# Replacements in a minibinder against a CoA-binding domain

The starting design is a 92-residue minibinder modelled against a CoA-binding domain-containing protein from Alphaproteobacteria. All structures and binding outcomes here are predictions, untested by experiment.

Target: MNFDDEDRVIDSVLANTKTIALIGASVKEERASNSVMRNLLKRGYQVFPVNPGHAGGEILGQECFAKLTDIEHEIDMVDVFRRSDAVPEIVEEAIKCQVKTLWLQLDIGHAEAEAKARKNGITVISNRCPNIEFRRQESS

Starting design: QNEDYYYDYDYEEGYSDAQEMVAYAVRSAKRRHMRRREQVEQEEDEELREELFQAADRAFQRYLEALEEEAKEDPKLYEAFIREIERLLRNQ

Computed backbone of the complex, before any changes:
């Protein structure tokens, strides 16, 4: 029986992801979503921020969309910085867009919605922060 | 403030303090580590079980080191990290 290593899955996801829709993006530098978006951009990912309040404008120089389904690009990963009770709706949109990965930030989780995403072939990473995972990779 | 901060407020309500995010990350890592060890206990092969325990311990240590490196970017975050590590050690 093999012990699965969640870290190997995370490493593979980060290595194979190119386009990211970041749900709950913020212009505020003190927010985790801003810090993570900045780091993702620095590392060469294409990031599409989603925030209805900034739709039509920009966040960190990237065109901002009102919702995931408004983005006319293939999306590899949906990165979620919303309250857990918003996750079911986000999963429905992720399924419609045929995204490969759903990444829920620290303290974000919804067991039923996560199970639905997995049943639809979506890789789910939850309760993790990309900034920390990049550091973990670099220290090995 | 208008709708453009609505999603930030809803999401960031529990994270308005970056120190709380770091503390949560430490506690969450510990819970994840304990779950990994519980799963390993179910392995019947004694030699493999011991190897998996060691792998789980290394993965936990690596994650805490990564979290520490991220927290070092800001003295307030680093203080929160250290405080939570001390709390974790007291409650073992």
């Amino acid at each position: 029986m093999n012990f699965d290593d969640e870290d190997r899955v995370i490493d593979s996801v980060l290595a194979n992801t190119k386009t990211i829709a970041l749900i709950g993006a913020s212009v505020k530098e003190e927010r985790a979503s801003n810090s993570v978006m900045r780091n993702l951009l620095k590392r060469g990912y294409q990031v599409f921020p989603v925030n209805p309040g900034h739709a039509g404008g920009e966040i960190l120089g990237q065109e901002c969309f009102a919702k995931l389904t408004d983005i006319e690009h293939e999306i590899d990963m949906v990165d979620v910085f919303r309250r857990s009770d918003a996750v079911p709706e986000i999963v429905e949109e992720a399924i419609k867009c045929q995204v490969k990965t759903l990444w829920l930030q620290l303290d974000i989780g919804h067991a039923e919605a996560e199970a639905k995403a997995r049943k639809n072939g979506i890789t789910v990473i939850s309760n993790r922060c990309p900034n920390i995972e990049f550091r973990r990779q670099e220290s090995s | 403030q208008n709708e453009d901060y609505y999603y930030d407020y809803d999401y960031e309500e529990g994270y308005s303090d970056a120190q709380e995010m770091v503390a949560y990350a430490v506690r969450s890592a510990k819970r994840r580590h304990m779950r990994r060890r519980e799963q390993v206990e179910q392995e019947e092969d004694e030699e493999l079980r011991e190897e998996l325990f060691q792998a789980a311990d290394r993965a936990f240590q690596r994650y805490l080191e990564a979290l520490e490196e991220e927290a070092k970017e800001d003295p307030k975050l680093y203080e929160a990290f250290i405080r939570e590590i001390e709390r974790l050690l007291r409650n073992q």

The binder's tyrosine-rich N-terminal loop lies against target N51, P52, R82 and L106. Its first helix runs past target L106 and N127 toward F3, while its second covers the target helix bearing I132, R135 and R136. Each mutant is compared with the working design, the best so far.

## Y63W

Binder Y63, in helix 2, packs against target I132. For this binder, Y63W is predicted to hinder binding. Tryptophan keeps I132, reaches target R128 and hydrogen-bonds to E133, so the contacts hardly explain the loss; the larger ring may fit awkwardly.

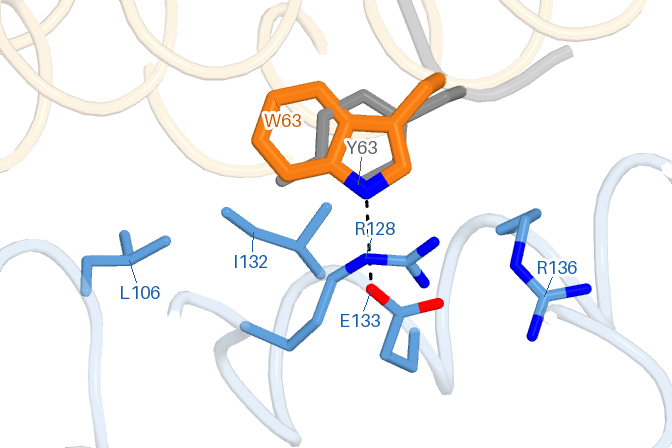
Y63W near target R128, I132 and E133, with the old side chain gray, the new one orange and target residues blue. The close-ups each come from a single predicted structure, whose polar contacts are dashed; the description keeps to bonds found in a majority of the models.

## Y5W

Loop residue Y5 has no steady target contact. In predicted binding, this mutant ties with the working design. Tryptophan also finds no partner, although the pose shifts and binder D10 pairs with target K28.

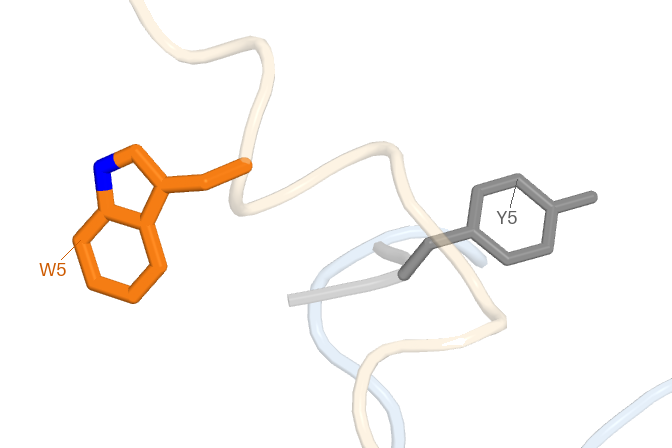
Y5W, with the old binder laid onto the new pose.

## L52P

L52, in helix 2, only grazes target F3. Under L52P, computed affinity hardly moves. Proline brushes target M1 and F3; it usually strains a helix, but shows no clear cost here.

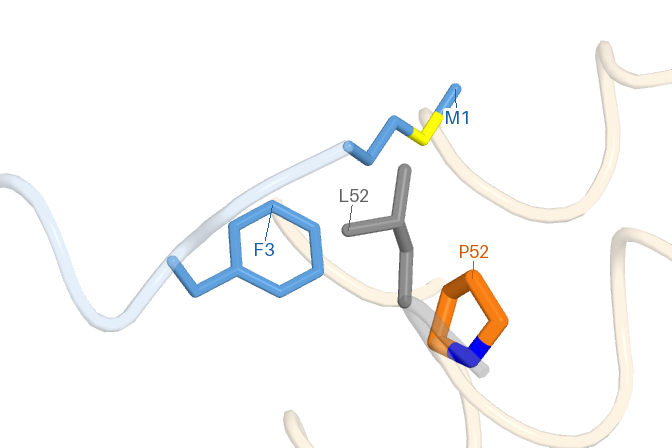
L52P beside target M1 and F3.

## Y5K and E70D

Y5 is free of the target, while E70 in helix 2 hydrogen-bonds to target N131, packs against I132 and forms a salt bridge with R135. Together, the replacements hinder predicted binding. The pose shifts, K5 stays unengaged and D70 just skims N131 and R135. Aspartate is probably too short, though its effect is not isolated.

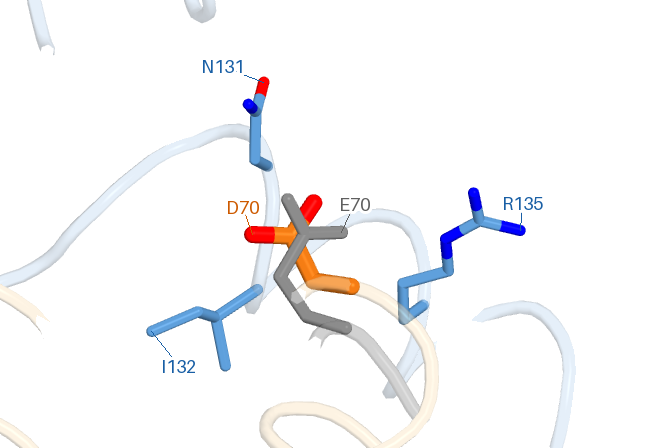
E70D beside target N131, I132 and R135.

## R36K

R36, in helix 1, lies against target F3 and forms salt bridges with E6 and D7, close to the like-charged R128. Modelled binding comes out level with the working design. Lysine holds none of these contacts, suggesting that they bring little net benefit.

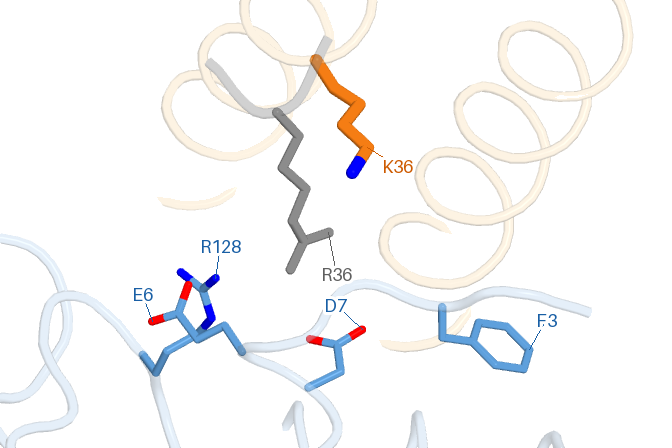
R36K near target F3, E6, D7 and R128.

## R62D

R62, in helix 2, rests against target S140 and the similarly charged R136. Expected affinity stays about where it was. Aspartate gains no salt bridge and the pose shifts; lost packing may offset relief from repulsion.

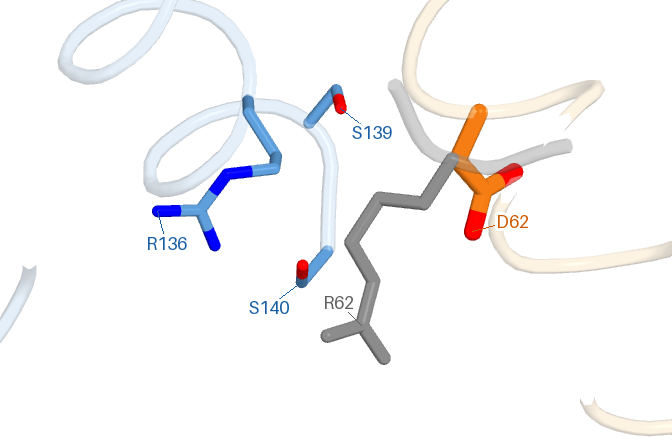
R62D near target R136, S139 and S140.

## R32Y and E70Q

R32, in helix 1, meets target R128 despite their shared charge, and E70 engages target N131, I132 and R135. This pair is predicted to hinder binding severely. The mutant cannot be placed confidently on the target. Glutamine lacks the charge to pair with R135, but the new tyrosine could also be responsible.

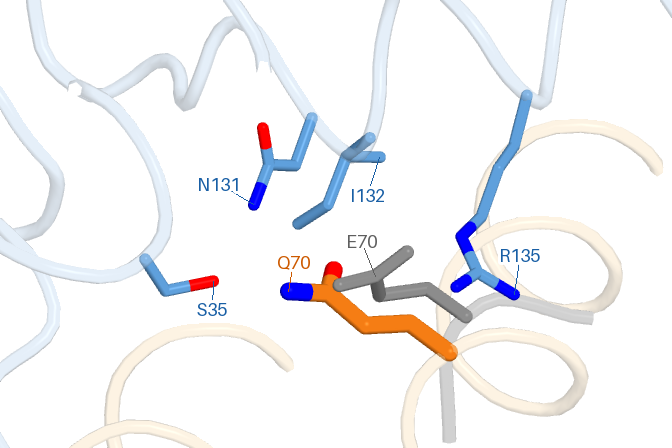
E70Q near target N131, I132 and R135.

## E12N

Loop residue E12 has no lasting hold on the target. Neither mutant nor working design has the predicted binding advantage. Asparagine hydrogen-bonds to the backbone of target G24, perhaps gaining little over bonding to water.

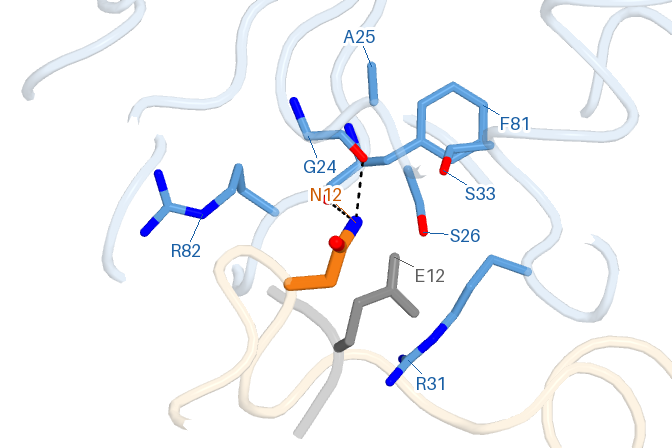
E12N near target G24, A25 and S26, with the old binder laid onto the new pose.

## V40F and L52I

V40 in helix 1 packs against target F3, which L52 only brushes. Computed affinity is essentially unchanged. F40 covers target M1 and F3, and I52 settles against F3, so more hydrophobic contact here does not automatically help.

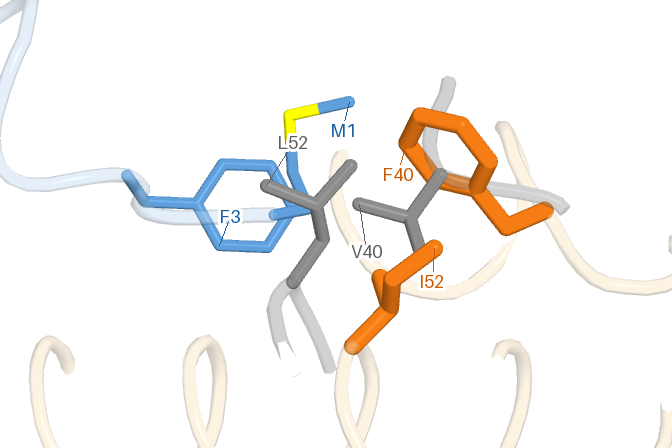
V40F and L52I beside target M1 and F3.

## A18L

A18, early in helix 1, makes no steady target contact. For this binder, A18L helps predicted binding. Leucine packs against target E30, R31, A32 and S35, and its backbone hydrogen-bonds to that of E30. The longer nonpolar side chain probably fills space that alanine leaves open. This mutant becomes the working design.

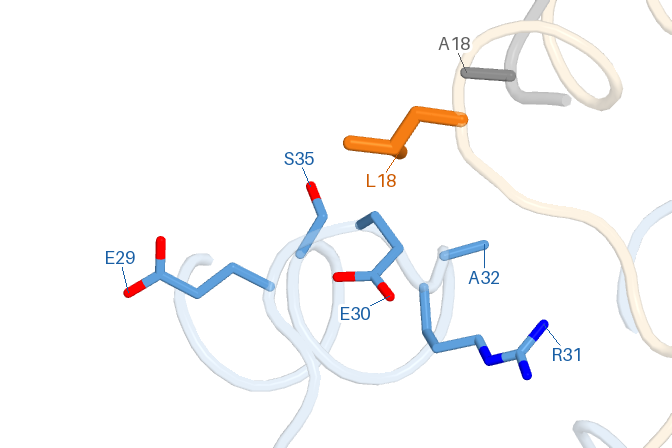
A18L beside target E30, R31, A32 and S35.

## Y11D and R62N

Loop residue Y11 now lies against target G24, N51, P52 and R82, hydrogen-bonding to the last; R62 remains near target R136. The modelled binding comparison is a tie. D11 pairs with target K28 and N62 is unengaged. Binder Y9 takes over at G24, P52 and R82, which suggests that the loop's tyrosines can substitute for one another.

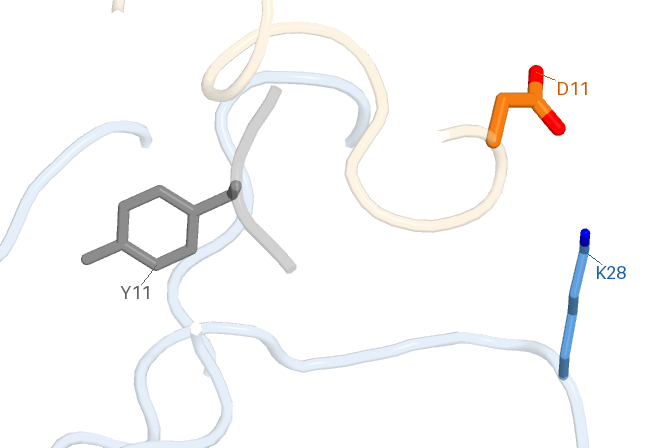
Y11D near target K28, with the old binder laid onto the new pose.

## E12K

E12 now lightly touches target G24 and A25. Reversing its charge leaves predicted affinity much the same. Lysine finds no steady partner; as with asparagine, the position appears tolerant.

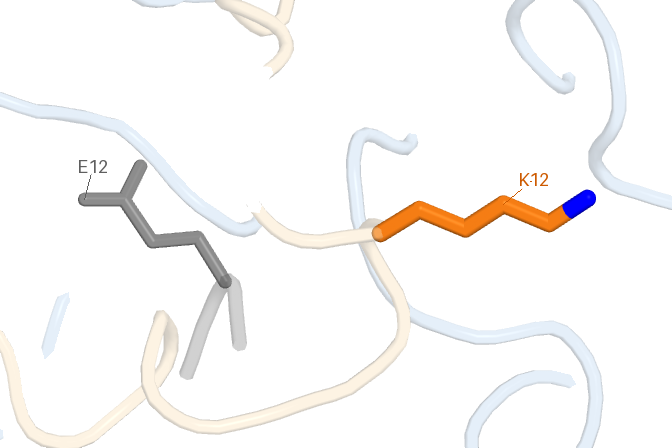
E12K, with the old binder laid onto the new pose.

## D17E

D17, in helix 1, grazes target E30. D17E is predicted to help binding. Glutamate packs against target R31, forms a salt bridge with it and hydrogen-bonds to the A32 backbone, probably thanks to its extra methylene. The pose also shifts, bringing binder Y5 onto target G24, N51 and R82. The working design takes on E17.

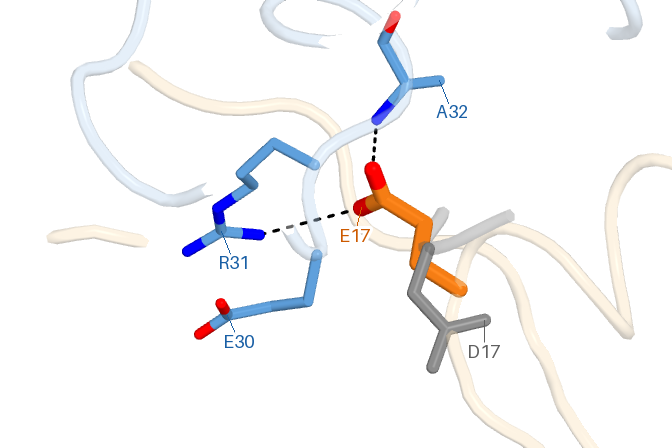
D17E beside target E30, R31 and A32.

## Y63F

Y63 still rests against target I132. In predicted binding, the working design beats this mutant by a wide margin. No reliable pose emerges. With tryptophan also unfavorable, both ring size and hydroxyl may matter, although the target contacts reveal no role for that hydroxyl.

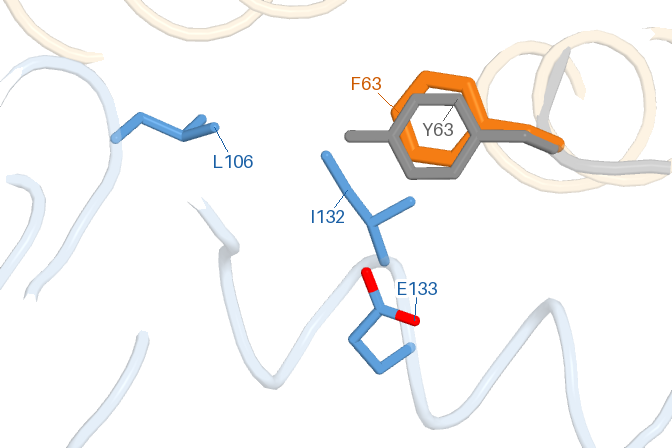
Y63F near target L106, I132 and E133, with the mutant laid onto the earlier design's pose.

## Y6S and A59L

Loop residue Y6 now packs against target S26 and R31 and hydrogen-bonds to N51, while A59 in helix 2 has no steady partner. With both replacements, computed affinity rises. S6 hydrogen-bonds to target S33 and the G24 backbone, binder Y7 pairs backbones with target F81, and L59 reaches target F3. Serine may let the loop sit closer while leucine adds hydrophobic contact, but their contributions cannot be separated. Both are carried forward.

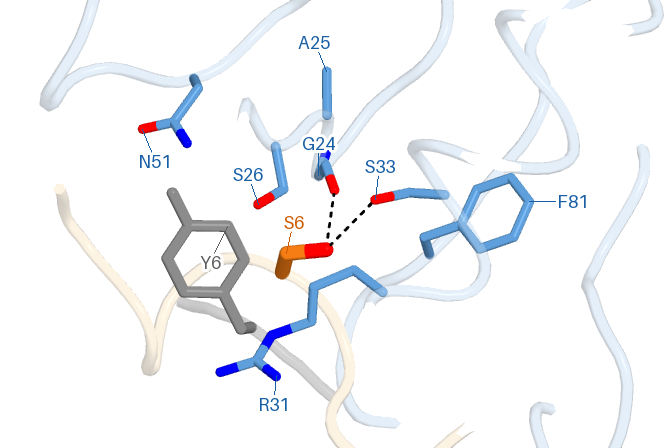
Y6S beside target G24, S33 and F81.

## G14A

G14, in the loop leading to helix 1, has no steady target contact. G14A strongly hinders modelled binding. Alanine gains no partner, the pose shifts and binder S6 loses target G24 and S33. The loop may need a backbone conformation that glycine adopts more easily.

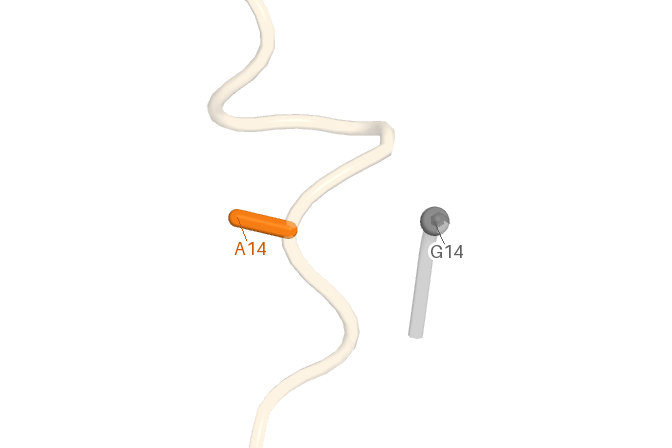
G14A, with the old binder laid onto the new pose.

## What the target wants

The best design carries Y6S, D17E, A18L and A59L. Its predicted binding is far better than the starting design's, with a confidently modelled interface.

Final design: QNEDYSYDYDYEEGYSELQEMVAYAVRSAKRRHMRRREQVEQEEDEELREELFQAADRLFQRYLEALEEEAKEDPKLYEAFIREIERLLRNQ

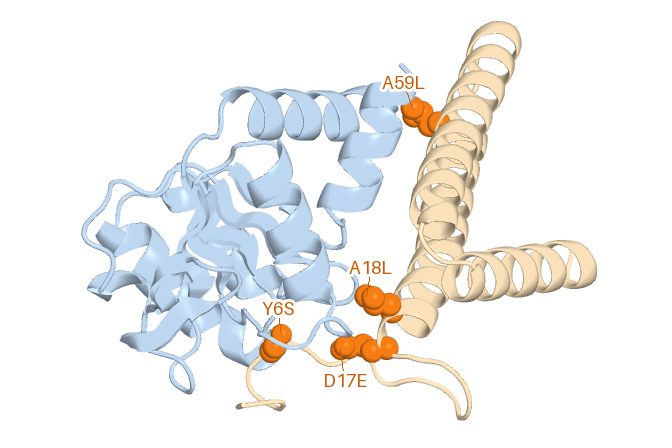
The final complex, with the target pale blue, the binder pale orange and side chains that differ from the start as orange spheres.

The predictions favor a loop that combines aromatic packing with backbone hydrogen bonds: binder Y5 at target P52 and R82, Y7 along F81, and Y9 at L106, with a small polar S6 and a glycine at 14. In helix 1, they favor the long acidic E17 against target R31 and the nonpolar L18 against A32, while binder M21 and Y24 cover target L106. In helix 2, they favor binder Y63 at target I132 and E70 at N131 and R135, with L59 against target F3, though L59 and S6 are only tested together.

The predictions argue against alanine at binder position 14 and phenylalanine or tryptophan at 63. Shortening or neutralizing E70 also looks risky, although each attempt includes another replacement. Binder positions 12, 36, 40, 52 and 62 tolerate the replacements tried, with no predicted gain.